The starting design was an antibody Fv with loops from both its heavy chain (HC) and light chain (LC) resting against a DUF596 domain-containing protein.

Starting design: VH: QITLKESGPTLVKPTQTLTLTCTFSGFSLSRSGMGVSWIRQPPGKALEWLASIYLLDRKFYNPSLKSRLTVTKDTSKNQVVLTMTNMDPVDTATYYCARGYRVSLDYWGQGTLVTVSS VL: DIQMTQSPSSLSTSVGDRVTITCRASQDVNTFFAWYQQKPGKAPKLLIYDAKKLQSGVASRFSGSGSGTDFTFTISSLQPEDVATYFCQQLKKNRQTFGQGTKLEIK

Target: MISEERYKFIVTHARGMALDVIWLYLEDDSCSYSDRQNKFLWILKRMLDARIISLAKNGSILDKPADAIINDFKKSFPEQDENVNNGMWFFLDSCPTGIGWNMPDGSIDWA

Modelled complex:
């Protein structure tokens, strides 16, 4: 997958941002569209399991196990890289979730 | 309130360089998903996209005009600058800046008419 | 190069009528597609984004549909204030292309 150092770098620089920034940082780490998807989902699951983030759709935090959320996300990716449209797809309804960053005081910084 | 406003010269001579500034408020280019696009419209004609700039200094240009265009931003001043070299009378148009969000241009400035003549 | 062919180029109809405007993209643009209204002397106004989503503050009589190459814009019941030129736009692949516009008038 990606190194621990690279994971920490991406999390640090994507904090407070939408999902597209994680995708954009992975461009140079990835050898194919499929590889980039797998790395993106790996990072997303790791952050979710560590409670760094919350995922929501239509104003509601997703009420599912992390693995189920990740699997649904995997199925939702456009068939072709060009339809991720340099990250703009993450803002469309066909993207299954938005991202919030969990704060120390228990609040969520929704991106 | 999200607003954008174009500023710069309204009259330019052929061969000169046009510099337009878009000043905006109510959003920031330091947040993801947002960008500023430049679009022009010759009198009575269709809209023509010129350039866009997004987070991480990602820039996109109309391929037919790319050699003449430069777009830059100053995020701390909420400004985007378009430079277009070698102006010609056919470049006479109203020039707009607009916010890009959700793969659309959801807020537009009022536009500025730039006339290119001797 | 993705070309946008918009039809009709002009349309004259009565208050209360249903209006339909179409755009065809020369290549598949998925739903990276928007519709704009422009009144004389004014900047364009976004009506529909993501092919079918109504922009906040836009009247519910406006709607959009389609994906891929064929897109339709509808006004369910024309109002006097809807007299304008309407433009379609694709936003796929770092490039933006507008249709030539449809001038809408009331009889």
């Amino acid at each position: 997958m990606i190194s621990e150092e690279r994971y920490k770098f991406i999390v640090t620089h994507a904090r407070g941002m939408a999902l597209d920034v994680i995708w954009l940082y992975l461009e140079d780490d990835s050898c194919s569209y499929s590889d980039r998807q797998n790395k993106f989902l790996w990072i997303l699951k790791r952050m979710l399991d560590a409670r760094i983030i919350s995922l929501a759709k239509n104003g509601s935090i997703l009420d599912k196990p992390a693995d189920a959320i990740i699997n649904d996300f995997k199925k939702s990716f456009p068939e072709q890289d060009e339809n991720v449209n340099n990250g703009m797809w993450f803002f469309l309804d066909s993207c299954p979730t938005g991202i919030g960053w969990n704060m120390p005081d228990g609040s969520i910084d929704w991106a | 309130q999200i607003t954008l406003k174009e500023s710069g010269p309204t009259l330019v001579k052929p061969t000169q360089t046009l510099t337009l500034t878009c000043t905006f408020s109510g959003f920031s280019l330091s947040r993801s998903g947002m960008g500023v696009s430049w679009i022009r419209q010759p009198p009575g004609k269709a809209l023509e996209w010129l350039a866009s700039i997004y987070l991480l200094d990602r820039k996109f240009y109309n391929p037919s005009l790319k050699s003449r265009l430069t777009v830059t931003k100053d995020t701390s001043k909420n400004q985007v600058v378009l430079t277009m070299t070698n102006m010609d009378p056919v470049d006479t148009a109203t020039y707009y800046c607009a916010r890009g969000y959700r793969v659309s241009l959801d807020y537009w400035g009022q536009g500025t008419l730039v006339t290119v003549s001797s | 190069d993705i070309q946008m062919t918009q039809s009709p180029s002009s349309l004259s109809t009565s208050v209360g009528d249903r209006v339909t405007i179409t755009c065809r993209a020369s290549q598949d643009v998925n739903t990276f597609f928007a519709w704009y209204q422009q009144k004389p002397g004014k900047a364009p106004k976004l009506l529909i984004y993501d092919a079918k989503k109504l922009q906040s503050g836009v009247a519910s009589r406006f709607s959009g549909s389609g994906s891929g190459t064929d897109f339709t814009f509808t006004i369910s019941s024309l109002q006097p204030e809807d007299v304008a030129t309407y433009f379609c736009q694709q936003l796929k692949k770092n490039r933006q292309t507008f249709g030539q516009g449809t001038k809408l008038e009331i009889k």

Numbering is sequential along each chain, and residues without an HC or LC label are the target's. The HC met A18, D20, L24 and M88, while the LC lay along E82, N83, N85, N86, L92 and D93. All structures and outcomes here came from computational prediction, not from an assay. Each variant was made from, and compared with, the best design so far, called the reference.

## Variant 1: HC R31K

HC R31, in CDR-H1, only grazed G16, W110 and A111. The variant's predicted affinity seemed about the same as the reference's. The lysine just brushed D109, suggesting a peripheral position where either basic residue would serve.

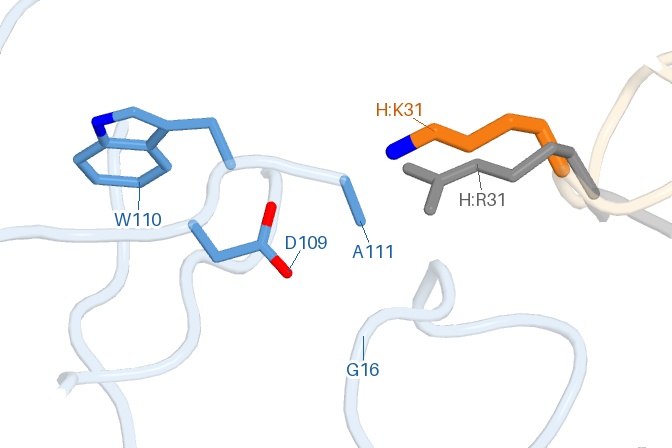
HC R31K near G16, D109, W110 and A111, with the old side chain gray, the new one orange and target residues blue. Only one of the repeated predictions is pictured each time, with dashes for its possible hydrogen bonds; only those that persist from model to model count as bonds in the text.

## Variant 2: HC R58L + LC F32L

HC R58, in CDR-H2, lay against L24, and LC F32, in CDR-L1, against N83, N85 and L92. When both leucines were introduced, predicted binding was greatly weakened. No reliable pose emerged. Leucine may have been too short at either site.

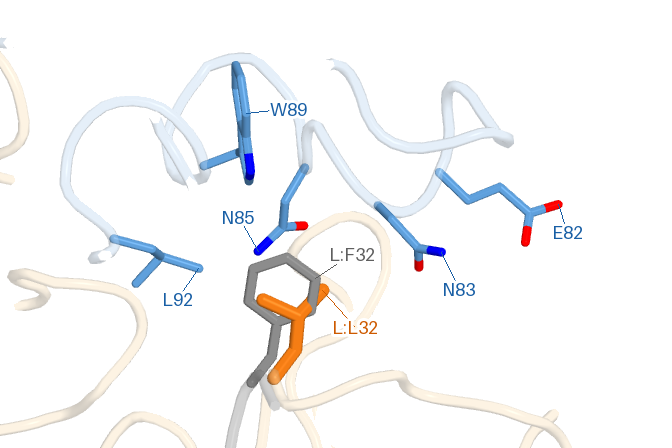
LC F32L with E82, N83, N85, W89 and L92.

## Variant 3: HC V103Y + LC D50I

HC V103, in CDR-H3, touched M88; LC D50, in CDR-L2, touched L92 near the like-charged D93. Modelled affinity afterwards stood below the reference's. The tyrosine hydrogen-bonded to the M88 and W89 backbones and contacted M88, F91 and L92, while the isoleucine kept L92. These apparently favorable contacts did not explain the loss.

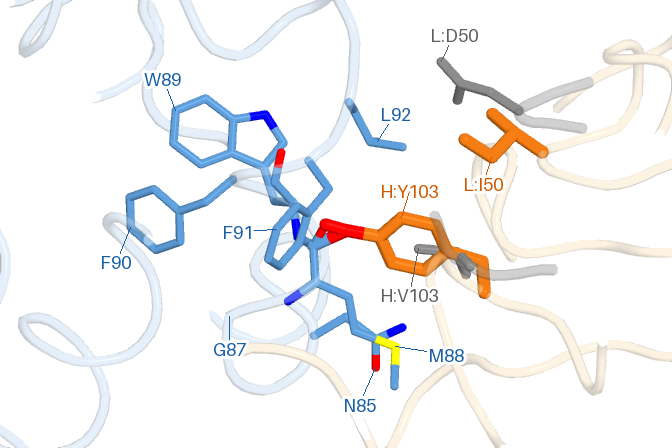
HC V103Y + LC D50I with M88, W89, F91 and L92.

## Variant 4: HC Y101V + LC D50L

HC Y101, in CDR-H3, had no consistent target contact, and LC D50 sat against L92. Computed affinity appeared far lower than the reference's, and the pose was uncertain. Loop support or a useful polar group may have been lost.

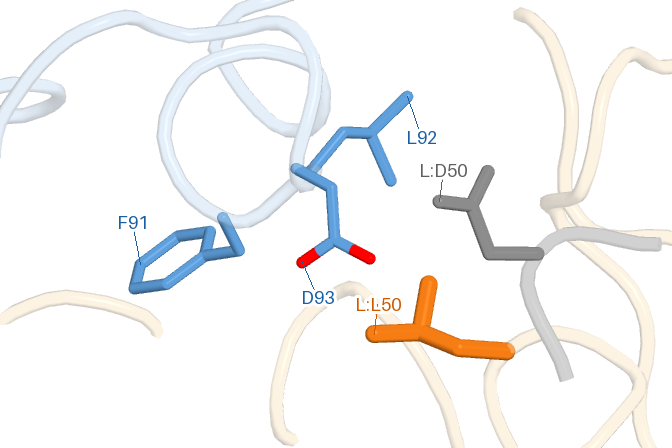
LC D50L with F91, L92 and D93.

## Variant 5: HC V103L + LC K53N

HC V103 touched M88, and LC K53 formed a salt bridge with D93. These substitutions left predicted binding essentially unchanged. The leucine also reached N85 and L92, and the asparagine hydrogen-bonded to D93, perhaps offsetting the lost bridge.

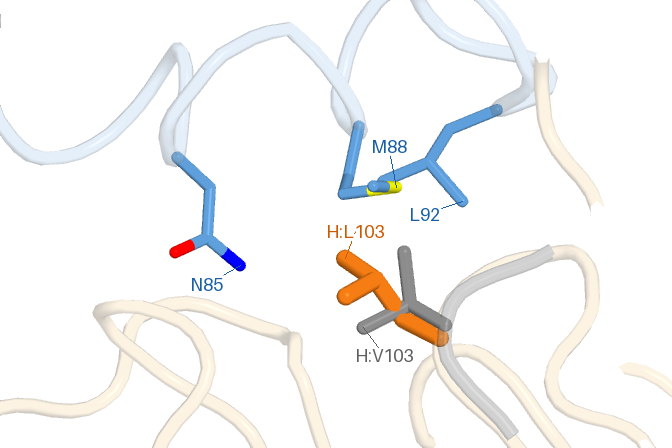
HC V103L with N85, M88 and L92.

## Variant 6: HC F60L

HC F60, in CDR-H2, skimmed N86. Expected affinity after the substitution stood level with the reference's. Leucine made the same glancing contact, so the ring was probably dispensable.

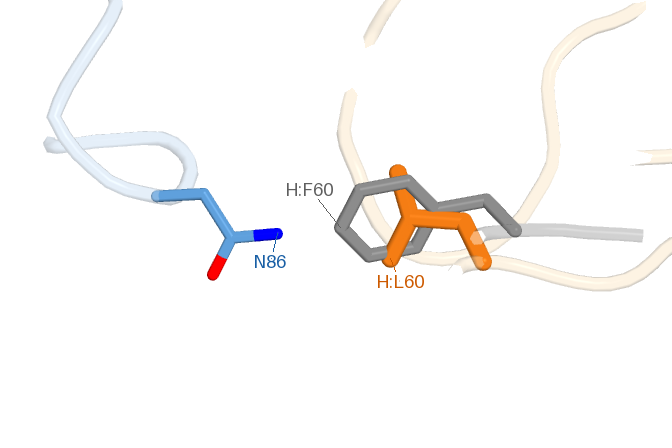
HC F60L beside N86.

## Variant 7: HC S30A + HC R31F

HC S30 lightly touched M17, and HC R31 grazed G16, W110 and A111. Predicted affinity seemed to match the reference's. Both new residues merely brushed M17, probably burying too little to benefit from being hydrophobic.

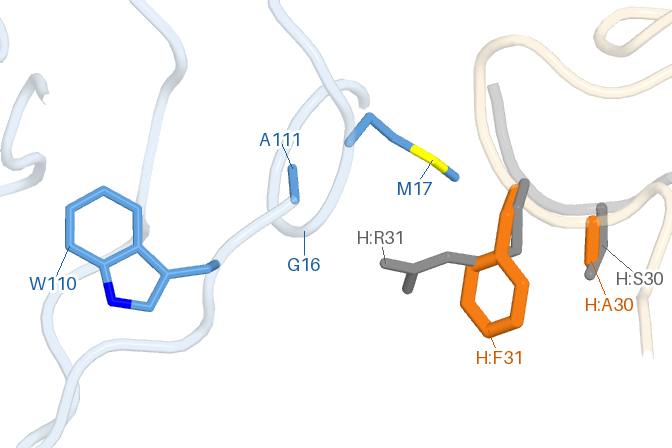
HC S30A + HC R31F with G16, M17, W110 and A111.

## Variant 8: LC K92M

LC K92, in CDR-L3, lay against E82, formed a salt bridge with it and hydrogen-bonded to N83. With methionine introduced, predicted binding improved, and this variant replaced the start as the reference. Methionine nestled against both target residues. It plausibly kept lysine's slender fit without the cost of stripping water from a charge.

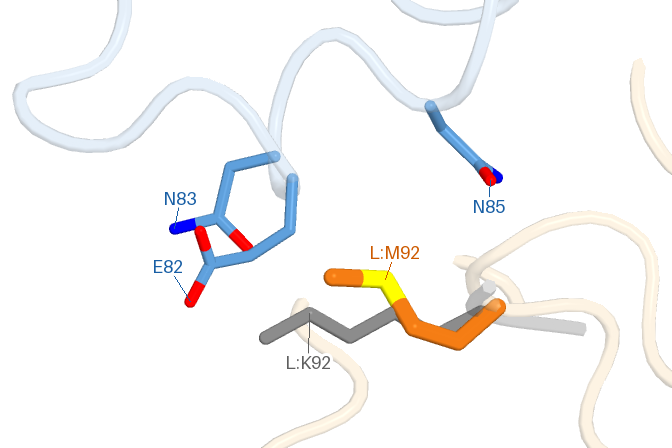
LC K92M with E82, N83 and N85.

## Variant 9: LC N30G

In the new reference, LC N30 only grazed N83. Computed affinity with glycine stood about level. No persistent contact remained, suggesting the asparagine had contributed little.

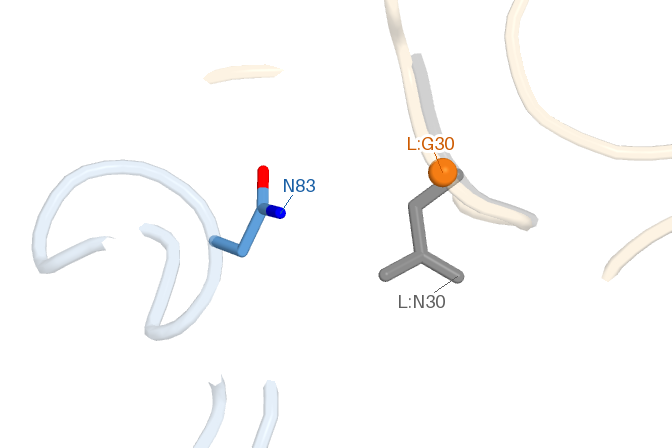
LC N30G beside N83.

## Variant 10: HC R31E + LC N94F

HC R31 brushed G16 and M17, while LC N94 hydrogen-bonded to N86. Modelled affinity appeared much the same as the reference's. The glutamate made no lasting contact, and the phenylalanine lay against N86 and M88, possibly trading a hydrogen bond for packing of similar worth.

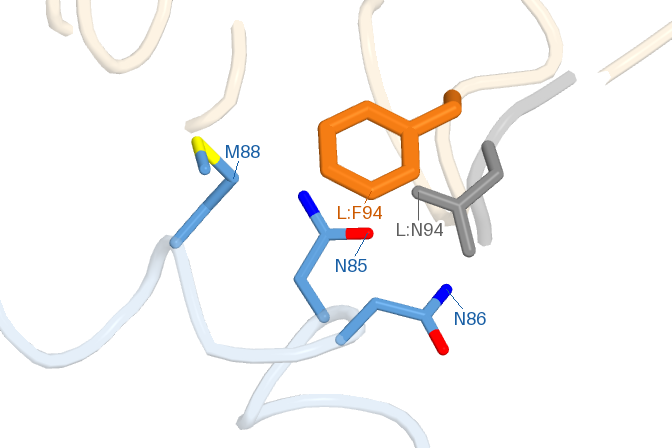
LC N94F with N85, N86 and M88.

## Variant 11: HC R102D + LC F32H

HC R102 skimmed F91, whereas LC F32 sat among N83, N85, M88, W89 and L92. Introducing the pair weakened predicted binding sharply and left no dependable pose. A smaller, polar ring may have suited that partly hydrophobic patch poorly, though the CDR-H3 charge reversal could also have been responsible.

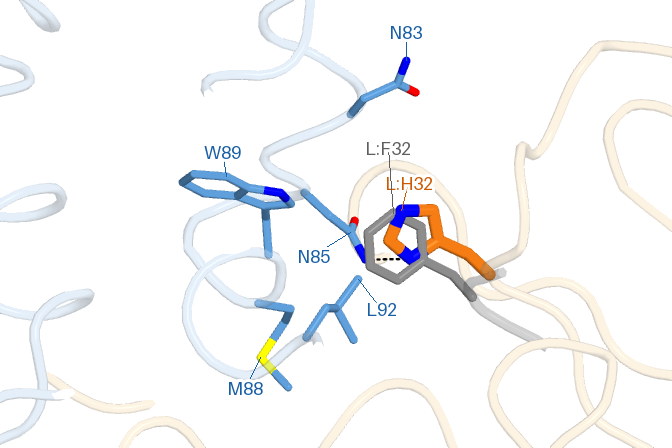
LC F32H with N83, N85, M88, W89 and L92.

## Variant 12: HC Y101E + LC F32Y

HC Y101 had no stable contact, and LC F32 occupied the patch around M88, W89 and L92. Predicted affinity afterwards stood above the reference's, and both substitutions were carried forward. The new tyrosine hydrogen-bonded to the N83 and W89 backbones while still touching N85, M88 and L92. Those bonds offered one explanation, but the glutamate, though it made no regular contact, could have acted through charge or loop shape.

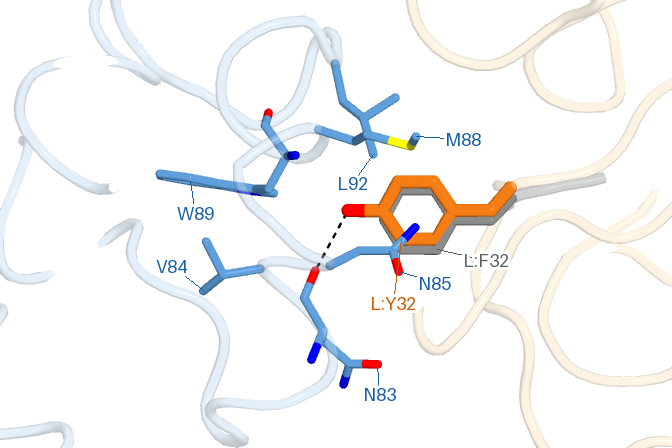
LC F32Y with N83, N85, M88, W89 and L92.

## Variant 13: LC M92W

LC M92 rested against E82 and N83. The variant's computed affinity appeared far lower than the reference's. Tryptophan touched the same residues, but its rigid bulk may have disturbed the surrounding fit; LC D50 now sat close to the like-charged D93.

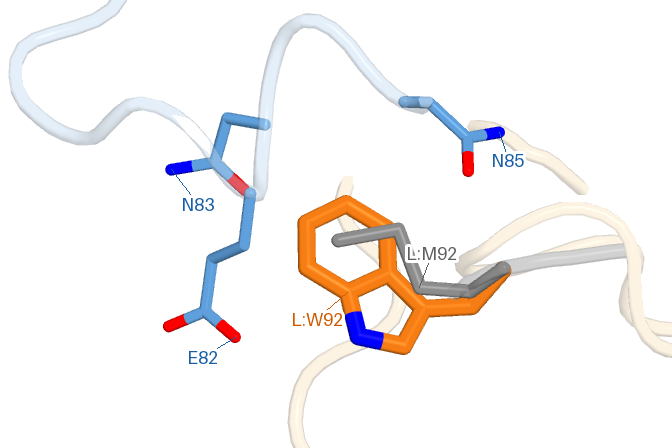
LC M92W with E82, N83 and N85.

## Variant 14: LC K93L + LC R95Q

LC K93 formed a salt bridge with E82 and a backbone hydrogen bond to N85; LC R95 had no settled contact. Together the substitutions improved predicted binding, giving a new reference. The leucine kept the backbone bond and reached M88, while the glutamine found no regular partner. Hydrophobic packing, reduced positive charge or both may have helped.

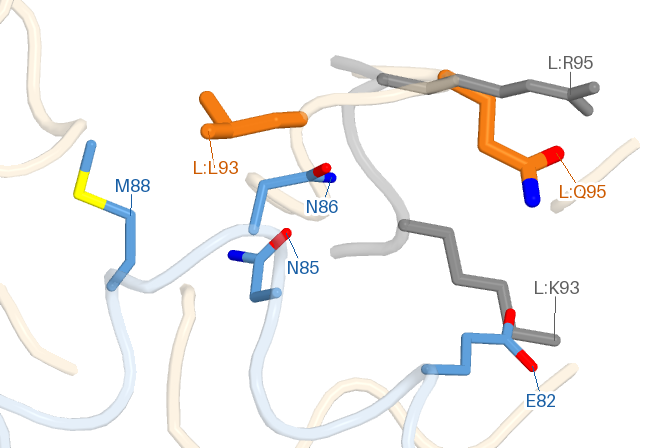
LC K93L + LC R95Q with E82, N85, N86 and M88, the old binder overlaid on the new pose.

## Variant 15: LC Y32F

LC Y32 hydrogen-bonded to the N83 and W89 backbones and contacted N85, M88, W89 and L92. Modelled affinity without its hydroxyl stood level with the reference's, so tyrosine stayed. Phenylalanine kept the packing without the bonds. The ring therefore seemed to matter most, casting doubt on the hydroxyl as the source of variant 12's gain.

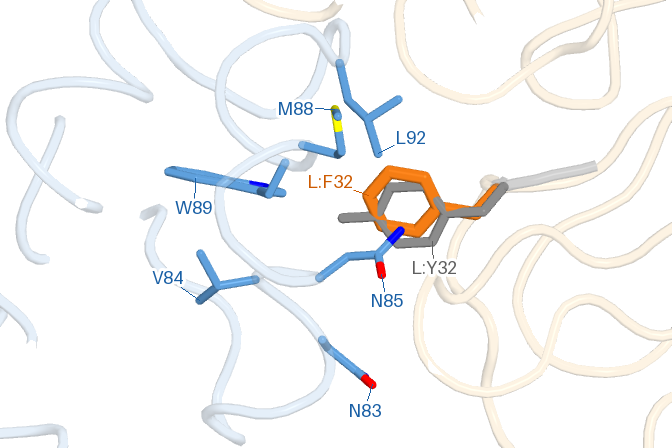
LC Y32F with N83, N85, M88, W89 and L92.

## Variant 16: LC Y32F + LC M92Y

LC Y32 bonded to the N83 and W89 backbones, and LC M92 leaned on E82. Predicted affinity seemed far lower than the reference's. The new tyrosine touched E82 and hydrogen-bonded to N83, but LC L93 lost M88 and HC F60 lost N86. Since LC Y32F alone was neutral, the likely cause was a bulky ring at LC 92 shifting the interface.

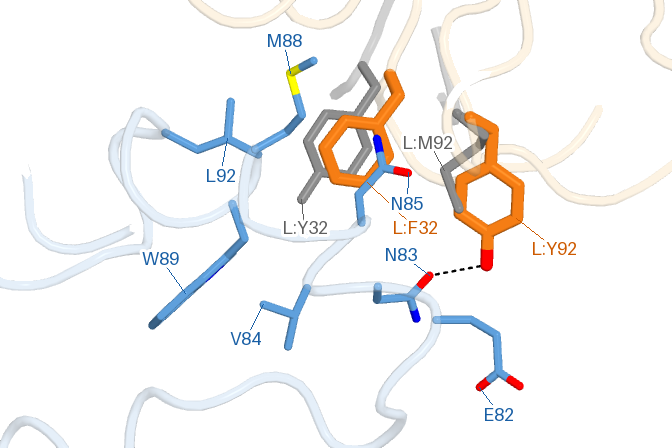
LC Y32F + LC M92Y with E82, N83, N85, M88, W89 and L92.

## Variant 17: HC S30K + HC S32G

HC S30 grazed M17, while HC S32 touched A18 and F91 and hydrogen-bonded to D20 and the A18 backbone. With both substitutions, computed binding weakened. Each new residue only brushed M17. Losing the HC S32 hydrogen bonds was the likelier cause, although neither substitution was tested alone.

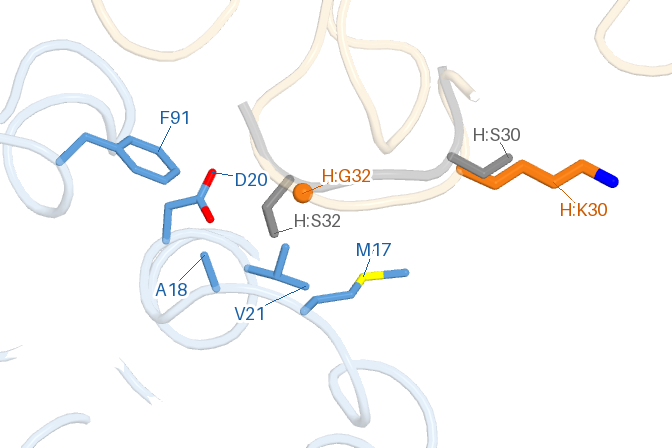
HC S30K + HC S32G with M17, A18, D20, V21 and F91.

## Variant 18: LC Y32R + LC L93F

LC Y32 sat against N85, M88, W89 and L92; LC L93 touched M88 and made a backbone hydrogen bond to N85. Expected affinity afterwards stood far below the reference's, with no trustworthy pose. Replacing the ring with a charge was a plausible cause, though phenylalanine may also have crowded CDR-L3.

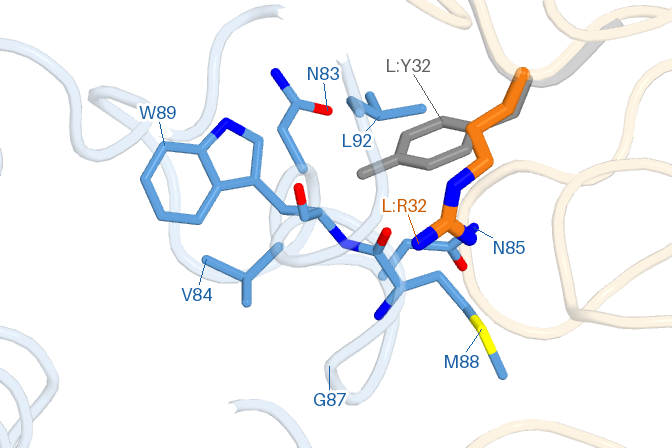
LC Y32R with N83, N85, M88, W89 and L92, the variant overlaid on the earlier design's pose.

## The best design and what the predictions favored

Variant 14 was the best overall, with predicted binding far better than the start's and a confidently modelled interface. It carried HC Y101E + LC F32Y + LC K92M + LC K93L + LC R95Q.

Final design: VH: QITLKESGPTLVKPTQTLTLTCTFSGFSLSRSGMGVSWIRQPPGKALEWLASIYLLDRKFYNPSLKSRLTVTKDTSKNQVVLTMTNMDPVDTATYYCARGERVSLDYWGQGTLVTVSS VL: DIQMTQSPSSLSTSVGDRVTITCRASQDVNTYFAWYQQKPGKAPKLLIYDAKKLQSGVASRFSGSGSGTDFTFTISSLQPEDVATYFCQQLMLNQQTFGQGTKLEIK

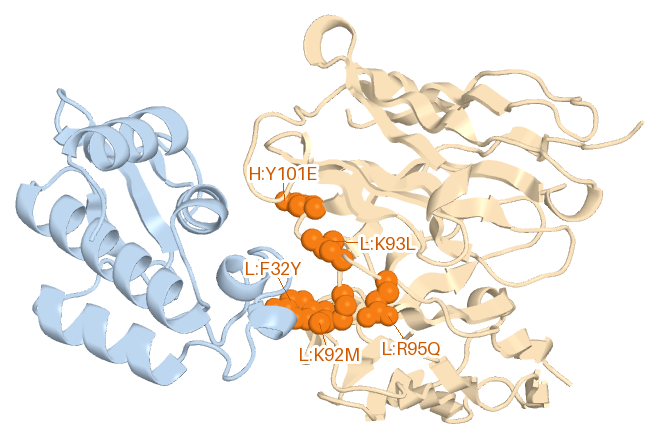
The final complex, target pale blue and binder pale orange, with side chains that differ from the start as orange spheres.

The predictions favored phenylalanine or tyrosine at LC 32, against N85, M88, W89 and L92, and a flexible, uncharged methionine at LC 92 beside E82, the only gain traced to a single substitution. Leucine at LC 93, reaching M88, was favored together with glutamine at LC 95, while glutamate at HC 101 was tested only alongside LC F32Y. The best design also kept backbone bonds from LC 91 and LC 93 to N85, a small hydrogen-bonding serine at HC 32 facing A18 and D20, and packing from HC Y54 and HC V103 against M88 and from HC L56 and HC R58 against L24. HC 31, HC 60, LC 30 and LC 94 tolerated the changes tried.

The clearest thing to avoid was a large aromatic at LC 92. Leucine, histidine or arginine at LC 32, branched hydrophobic residues at LC 50 and glycine at HC 32 also looked unfavorable in the predictions, though each was seen only alongside another substitution.